A phenylalanine followed by two aspartates marks the site on this target, an ABM domain-containing protein from Actinomycetes, placing an aromatic ring beside a negatively charged loop. The binder is a 119-residue nanobody, numbered sequentially rather than by an antibody scheme. Nothing here is measured: every structure and every effect on binding is a model's prediction.

Target sequence: MIARIWSAIATEKGAEAYRSHFEGSVVPSLRSVPGHRGAYLMERDSEGSVEIEVVTLWESMAAIRAFAGSDVDTAVVEPAARAALTGFDDTVTHFTVAVDTVQ

Starting binder: EVQLVESGGGLVQPGGSLRLSCAASGFLFEYFLMSWVRQAPGKGLEWVATIGANGSLADYVDSVKGRFTISRDNAKKSLYLQMNSLRAEDTAVYYCARLRLRNYRLDYRGQGTLVTVSS

The predicted pose of the binder on its target:
């Protein structure tokens, strides 16, 4: 299993808008991708900003390539996400999940 | 491709001023925190200043506070450093750098522009 990790930052209102975009567009889109296994949208308040980390879980790099295209390390950031965010990374980090205790 | 090109360096006397510029291309500049770092002859890199993506939250190393001002123009994809009351110890190659939010690491920098402060 592969964890794909992406970082962004927003205002409090921007984080609300991003959450709505994630639930309304990103989650349904991910459900249509073979090999997608789940996701976390995580938030942390930081002195008037909201730090955002998104973790998506995948069976393989091939499944990720079907979602992200041939440049697998490039972040997929839709216009609605860009509109909600103050900033974001244009690349992601992939990790092999060595131990998984989530049932 | 990410490119950062610094300009505006030169020779200036102590107490003088310079304005450095950095032209950015190949990425969505307005969504990235940007920094200036410098390297004095024979020394390591020193962080000078960082500015938030919307131009807020500027922060500086103590030695330049009150003398240097970081700014940006997102429409022109440009980063600036106004340097006033220059001192001999400000002599360095100055680099424009991009910050990655994951771990707050500098992921790209330019080739630098030389600032020499000498009588």
């Amino acid at each position: 299993m592969i964890a794909r990790i992406w970082s962004a930052i927003a205002t409090e209102k921007g984080a609300e808008a991003y959450r709505s975009h994630f639930e309304g567009s990103v989650v349904p889109s991910l459900r249509s991708v073979p090999g997608h296994r789940g996701a976390y949208l995580m938030e942390r308040d930081s002195e008037g900003s909201v730090e955002i980390e998104v973790v998506t879980l995948w069976e393989s790099m091939a499944a990720i390539r079907a979602f992200a295209g041939s440049d697998v390390d490039t972040a997929v950031v839709e216009p609605a996400a860009r509109a909600a965010l103050t900033g974001f990374d244009d690349t992601v980090t992939h990790f092999t999940v060595a131990v998984d205790t989530v049932q | 491709e990410v490119q950062l090109v610094e300009s505006g360096g030169g020779l200036v006397q102590p107490g003088g001023s310079l304005r450095l510029s950095c032209a950015a291309s190949g990425f969505l500049f307005e969504y990235f925190l940007m920094s200036w770092v410098r390297q004095a002859p024979g020394k390591g890199l020193e962080w000078v200043a960082t500015i938030g993506a919307n131009g807020s939250l500027a922060d500086y190393v103590d030695s330049v506070k009150g003398r240097f001002t970081i700014s940006r123009d997102n429409a022109k994809k440009s980063l600036y450093l106004q340097m006033n009351s220059l001192r001999a110890e400000d002599t360095a190659v100055y680099y424009c750098a991009r910050l990655r939010l994951r771990n707050y690491r500098l992921d790209y920098r330019g080739q630098g522009t030389l600032v020499t402060v000498s009588s």

The binder initially uses two loops. In CDR1, Leu28 and Tyr31 rest against target Phe88, and Phe32 lies against target Asp89 and Asp90. In CDR3, Arg98, Arg100 and Arg102 form salt bridges with target Asp90, Asp89 and Glu53 respectively, while Leu101 sits among target Ser7, Ala8, Ile9 and Phe88. Each mutant of the binder is built on, and compared with, the parent sequence, meaning the best design so far.

## Mutant 1

Q: After Phe27Arg + Arg100Val, how does the binder compare with the parent sequence?

A: It is predicted to bind worse. Valine cannot replace Arg100's salt bridge to target Asp89 or its hydrogen bonds to Thr91 and Thr93. In CDR1, Arg27 also brings a positive charge near target Arg82. Either change could be responsible.

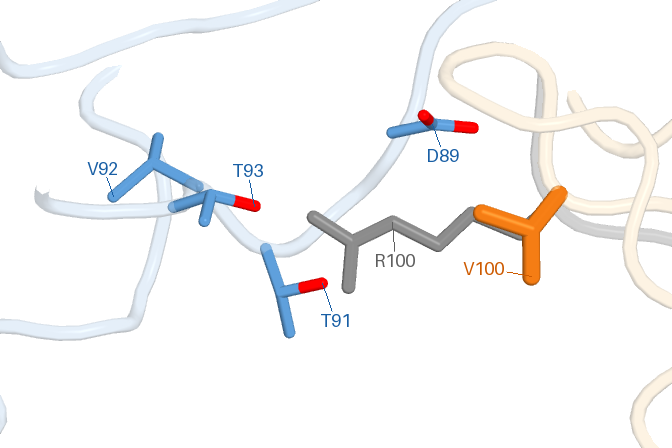
Arg100Val beside target Asp89, Thr91 and Thr93, with the old side chain gray, the new one orange and target residues blue. In every panel, a dashed line is a polar contact in that particular model; the description keeps to bonds found in a majority of the models.

## Mutant 2

Q: If only mutants that improve binding are kept, does Tyr31Trp + Arg102His qualify?

A: It doesn't; predicted binding falls sharply. In the parent sequence, Tyr31 lies along target residues 86 to 88, and Arg102 pairs with target Glu53. The mutant cannot be placed reliably, so blaming the larger ring or the lost charge remains a guess.

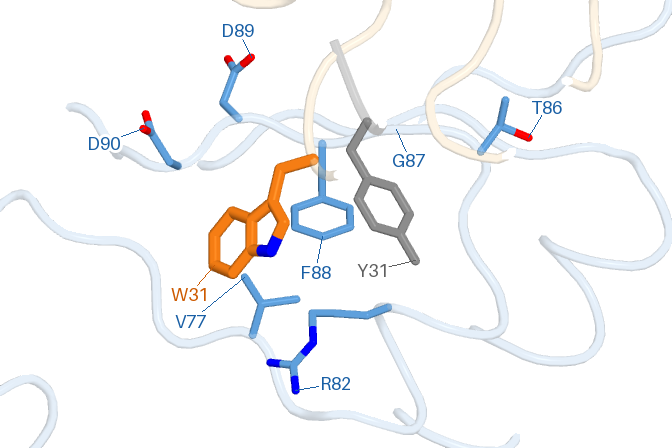
Tyr31Trp with target Arg82, Thr86, Gly87 and Phe88.

## Mutant 3

Q: Is Arg100Leu + Tyr104Arg a gain, a loss or a wash?

A: A predicted loss. Leu100 only grazes target Asp89, giving up arginine's salt bridge and hydrogen bonds. Further along CDR3, Arg104 pairs with target Glu51 but approaches the like-charged Arg44. Alongside the valine result, this suggests that the target's acidic loop prefers a polar, positive partner.

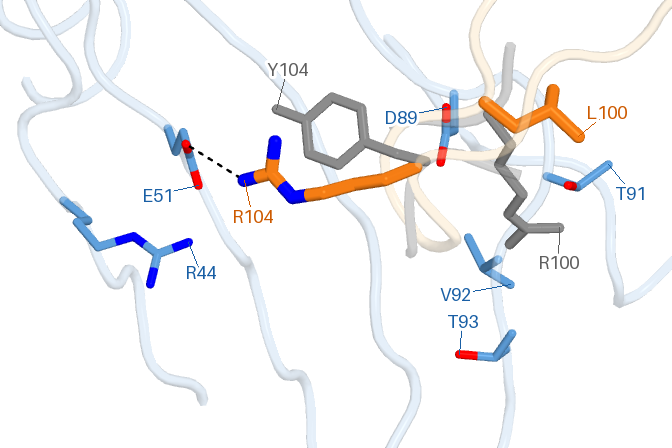
Arg100Leu + Tyr104Arg with target Arg44, Glu51, Asp89 and Thr91.

## Mutant 4

Q: Does Arg100Lys + Arg102Tyr help or harm binding?

A: It helps in the prediction, and both mutations enter the parent sequence. Lys100 lacks the old salt bridge but still contacts target Asp89 and hydrogen-bonds to Thr91. Tyr102 gives up the pairing with target Glu53, lays its ring against Ile5 and Thr93, and keeps the backbone hydrogen bond to Asp89. A ring may suit those strands better, though neither mutation is tested alone.

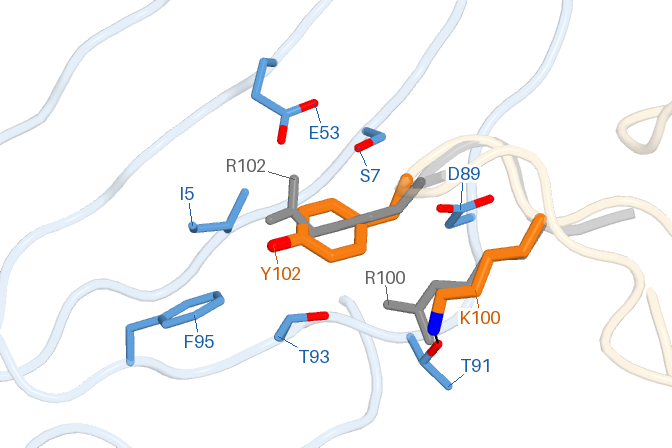
Arg100Lys + Arg102Tyr with target Ile5, Glu53, Asp89, Thr91 and Thr93.

## Mutant 5

Q: What happens to binding with Tyr31Phe + Leu57Gln?

A: It is predicted to stay roughly unchanged, so the parent sequence stands. Without the hydroxyl, Phe31 cannot hydrogen-bond to the backbone of target Arg82, but it rests against that residue and keeps the other contacts. Position 57, in CDR2, only skims the target either way. The hydroxyl appears dispensable.

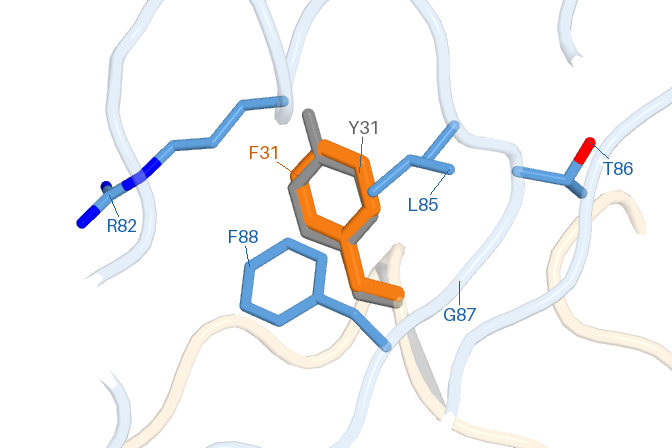
Tyr31Phe with target Arg82, Thr86, Gly87 and Phe88.

## Mutant 6

Q: How would you rate Tyr31Phe + Phe32Ile + Leu33Phe + Leu106Phe: helpful, harmful or neutral?

A: Helpful, by prediction, and all four are carried forward. In CDR1, Phe33 reaches target Ile9, where leucine had no stable contact. Phe31 lies against target Arg82 and Phe88, and Ile32 maintains the contact with target Asp90. Position 106, in CDR3, makes no lasting contact before or after. The new hydrophobic contact is a plausible explanation, but it is not isolated.

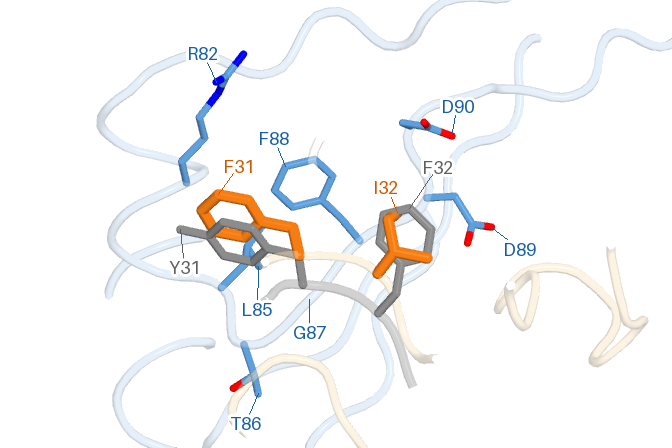
Tyr31Phe + Phe32Ile with target Arg82, Phe88 and Asp90.

## Mutant 7

Q: With Leu57Arg + Leu101Asp, how does binding compare with that of the parent sequence?

A: It is predicted to be far worse, and no dependable structure of the complex emerges. The binder's Leu101 normally nestles against target Ala8, Ile9, Phe88 and Asp89. Aspartate would put a negative charge among nonpolar groups and beside another acid, which probably matters more than the change at peripheral position 57.

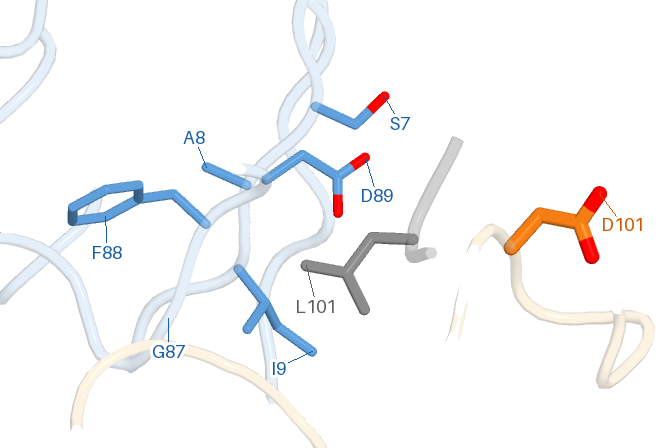
Leu101Asp laid onto the parent sequence's pose, with target Ala8, Ile9, Phe88 and Asp89.

## Mutant 8

Q: Does Leu57Gln + Tyr104Arg qualify as an improvement?

A: It does; predicted binding goes up, and both mutations join the parent sequence. The contacts do not explain why. Gln57, like leucine, just brushes target Ser49, and Arg104 trades tyrosine's hydrogen bond to target Glu51 for a glancing contact. Elsewhere, Leu101 regains contact with target Ser7, while Ile32 loses target Asp90.

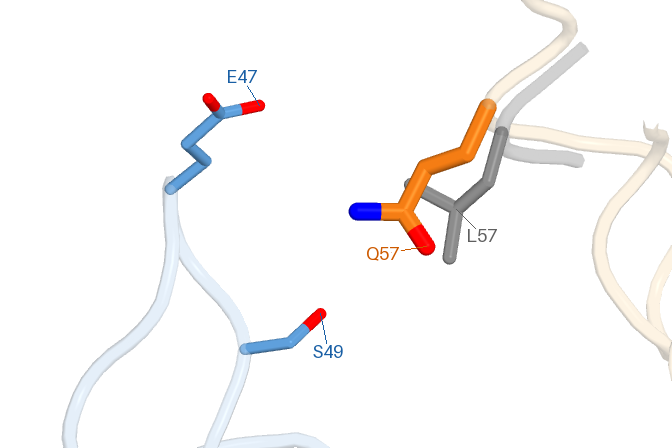
Leu57Gln with target Glu47 and Ser49.

## Mutant 9

Q: A quick check on Phe31Leu + Ala53Tyr: gain, loss or wash?

A: A large predicted loss. Leu31 keeps its contacts with target Arg82 and Phe88, including the backbone hydrogen bond, but no longer covers Gly87. In CDR2, Tyr53 presses on target Thr86, which alanine scarcely reached. Leucine may be a poor substitute for a flat ring, or tyrosine may be too bulky at 53.

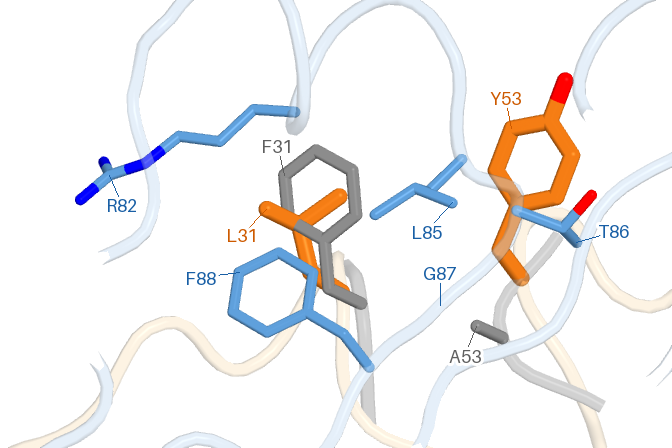
Phe31Leu + Ala53Tyr with target Arg82, Thr86, Gly87 and Phe88.

## Mutant 10

Q: Put plainly, does Leu28Trp + Lys100Met help or harm?

A: It harms predicted binding badly. Trp28 adds packing against target Val77 and Phe88, but Met100 loses lysine's charge and its hydrogen bond to target Thr91. The binder's Tyr102 also slips off target Ile5 and Phe95. Extra contact in CDR1 apparently cannot offset these losses in CDR3.

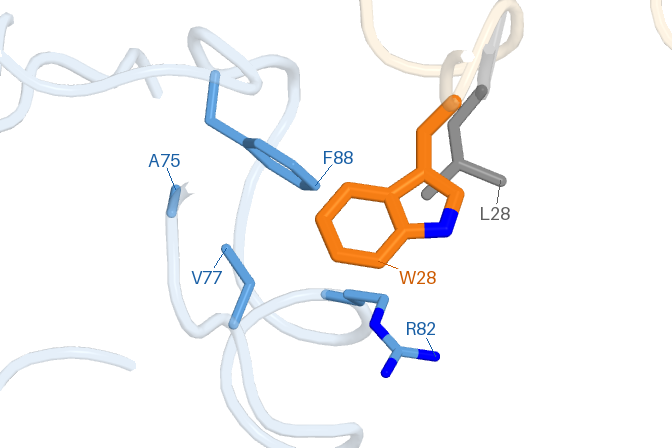
Leu28Trp with target Val77, Arg82 and Phe88.

## Mutant 11

Q: What happens if we go with Phe31Trp + Leu101Gln?

A: Modelled binding gets much weaker. Trp31 still meets target Arg82 and Phe88, exchanging Gly87 for Thr86. Gln101 keeps most of leucine's neighbours but loses target Phe88. A polar amide probably fits this largely nonpolar spot poorly, although tryptophan, also present in mutant 2, may share the blame.

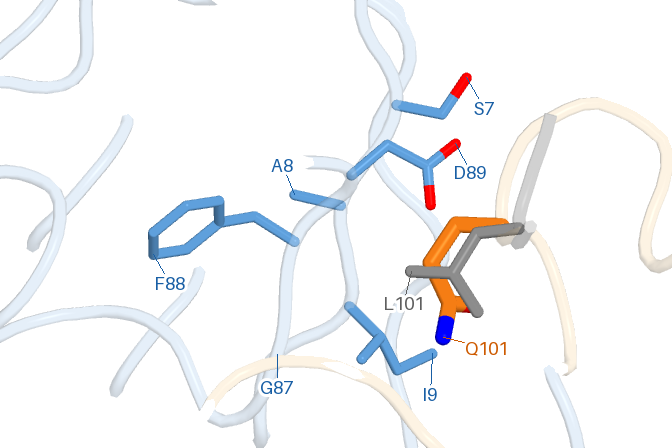
Leu101Gln with target Ser7, Ala8, Ile9 and Phe88.

## Mutant 12

Q: Does Phe31Tyr + Gly52Ser + Lys100Leu + Tyr102Arg help, hurt or make no difference?

A: It is predicted to hurt a great deal. Leu100 loses the hydrogen bond to target Thr91. Arg102 picks up that partner and forms a salt bridge with target Asp89, but abandons the ring's packing on Ile5, Thr93 and Phe95. Tyr31 keeps most of phenylalanine's contacts and Ser52, in CDR2, has no stable ones, so suspicion falls on CDR3.

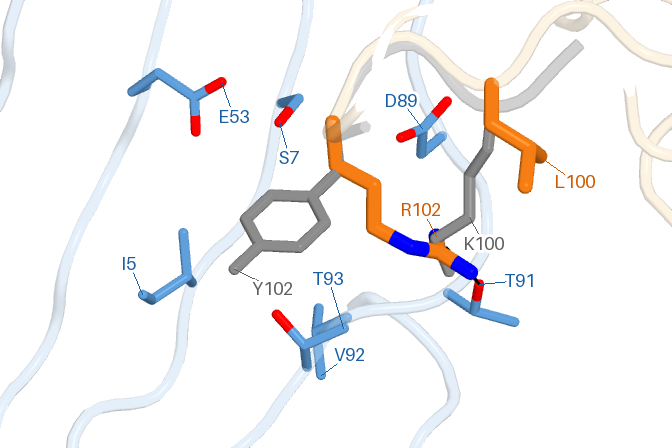
Lys100Leu + Tyr102Arg with target Ile5, Asp89, Thr91 and Thr93.

## Mutant 13

Q: Following Phe31Gln + Ala53Gln, how does the binder measure up to the parent sequence?

A: It is expected to bind far worse. Gln31 keeps its packing and backbone hydrogen bond with target Phe88 but loses Arg82 and Gly87, while Gln53 reaches target Thr86. As in mutant 9, the ring at 31 disappears just as position 53 grows, so the two effects cannot be separated.

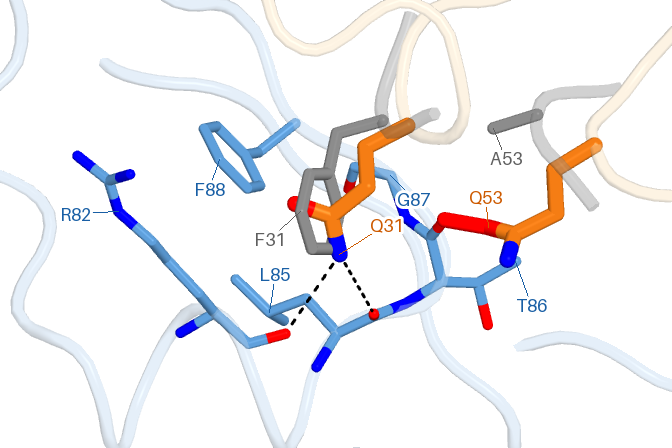
Phe31Gln + Ala53Gln with target Arg82, Thr86, Gly87 and Phe88.

## Mutant 14

Q: With a budget only for better binders, would Leu28Glu + Lys100Glu + Leu101Asn + Tyr102Leu make the cut?

A: No; computed binding drops steeply, and the mutant's position on the target is uncertain. Leu28 is marginal in the parent sequence, but positions 100 to 102 all touch target Asp89. Glu100 would probably repel that acid, while Asn101 removes a hydrophobic side chain and Leu102 removes a ring.

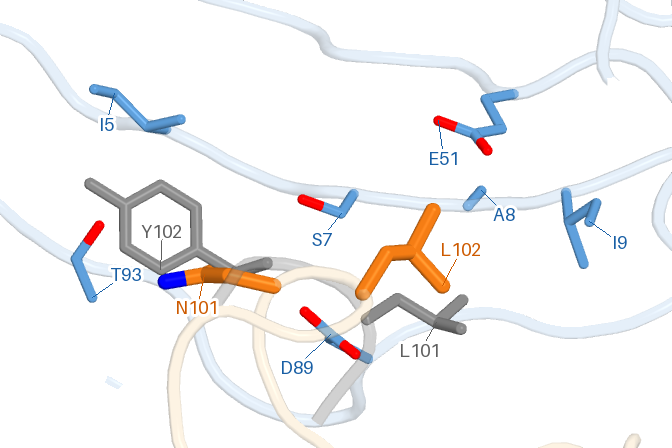
Leu101Asn + Tyr102Leu with target Ile5, Ile9, Asp89 and Thr93.

## Mutant 15

Q: Taken by itself, is Lys100Leu + Tyr102Arg a gain, a loss or a wash?

A: A large loss in predicted binding, so this pair does damage without the other mutations of mutant 12. Leu100 again loses target Thr91. Arg102 bonds to target Asp89 and Thr91 and touches Thr93, but leaves Ile5 and Phe95. Moving the positive charge along the loop does not seem to replace what lysine and tyrosine provide together.

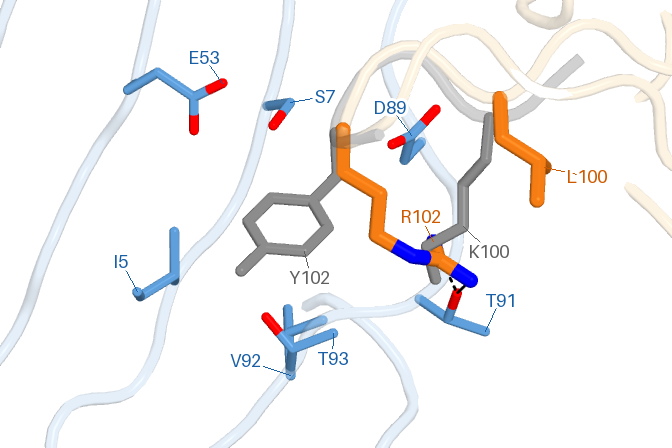
Lys100Leu + Tyr102Arg beside target Ile5, Asp89, Thr91 and Thr93.

## Mutant 16

Q: Is binding helped or harmed by Phe31Leu + Leu101Ala?

A: Severely harmed, the prediction says. In the parent sequence both side chains lean on target Phe88, and Leu101 also spans target Ser7 to Ile9. Shrinking both probably strips away much of the hydrophobic contact, though there is no trustworthy structure to confirm it.

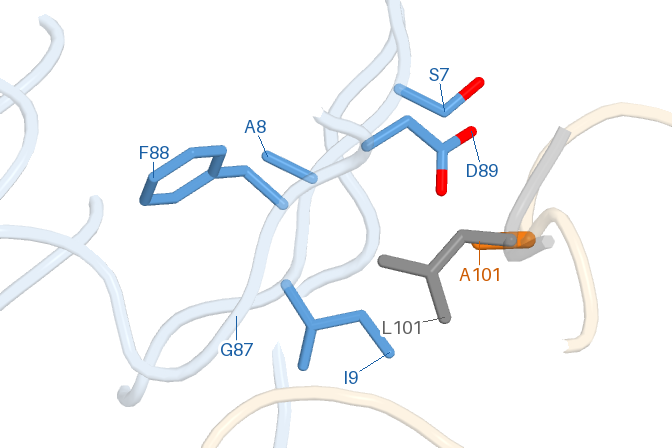
Leu101Ala with target Ser7, Ala8, Ile9 and Phe88.

## Mutant 17

Q: What does Leu28Gln + Phe31Val do to binding?

A: It is predicted to become much weaker. Gln28 turns a faint contact with target Arg82 into a hydrogen bond, but the short Val31 holds only target Phe88, losing Arg82 and Gly87. Its backbone hydrogen bond survives, which suggests that this bond is not enough without a ring.

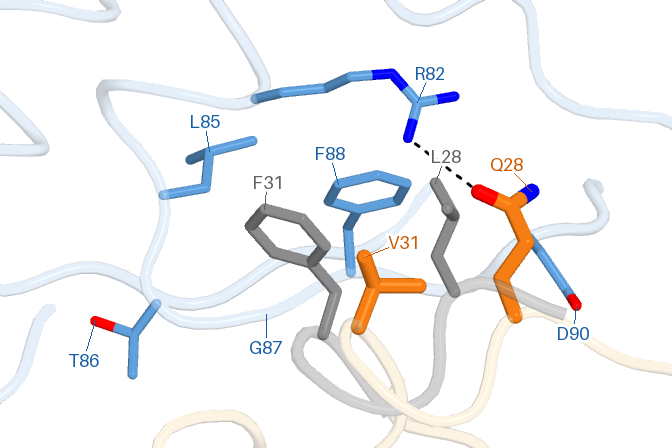
Leu28Gln + Phe31Val with target Arg82, Gly87 and Phe88.

## Mutant 18

Q: How does Leu28Tyr + Glu30Gly + Tyr102Trp + Arg104Lys rate: helpful, harmful or neutral?

A: Very harmful, as modelled. Tyr28 settles against target Arg82 and Phe88, and Trp102 adds target Glu53 to tyrosine's contacts. Gly30 stays marginal, Lys104 has no stable partner, and Leu101 loses target Ile9. These contacts hardly explain so large a drop; the bigger rings may shift the fit, or glycine may loosen CDR1.

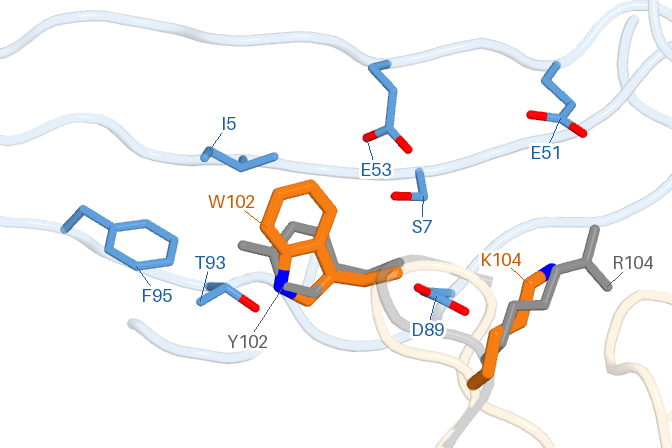
Tyr102Trp + Arg104Lys with target Ile5, Glu51, Glu53, Thr93 and Phe95.

## What the target wants

The best design is mutant 8, predicted to bind far better than the starting nanobody. It carries Tyr31Phe + Phe32Ile + Leu33Phe + Leu57Gln + Arg100Lys + Arg102Tyr + Tyr104Arg + Leu106Phe.

Final binder: EVQLVESGGGLVQPGGSLRLSCAASGFLFEFIFMSWVRQAPGKGLEWVATIGANGSQADYVDSVKGRFTISRDNAKKSLYLQMNSLRAEDTAVYYCARLKLYNRRFDYRGQGTLVTVSS

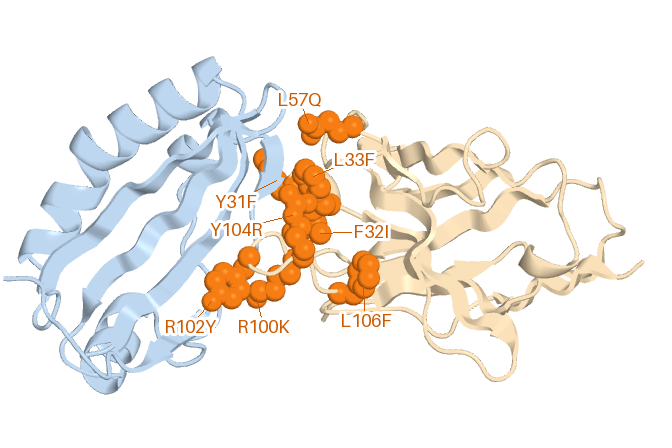
The whole final complex, with the target pale blue, the binder pale orange and side chains that differ from the start as orange spheres.

The predictions favor a binder that packs around target Phe88 and offers positive charge to the adjoining aspartates. In CDR1, that means phenylalanine or tyrosine at 31, with its backbone hydrogen-bonded to target Phe88, and Phe33 reaching target Ile9. In CDR3, Arg98, never varied, pairs with target Asp90, and position 100 suits a positive hydrogen-bond donor such as lysine beside target Asp89 and Thr91. Leucine is favored at 101, between target Ile9 and Phe88, and tyrosine at 102, over target Ile5, Thr93 and Phe95. Both also hydrogen-bond to target Asp89 through their backbones.

The predictions disfavor mutants with tryptophan or a nonaromatic residue at 31, a nonpolar or acidic residue at 100, a polar or smaller residue at 101, a replacement for Tyr102, or a larger residue at 53. Because every mutant combines mutations, these preferences are inferences. Across them, the predictions favor preserving the central contacts at 31 and 100 to 102 over trading them for new ones at the rim.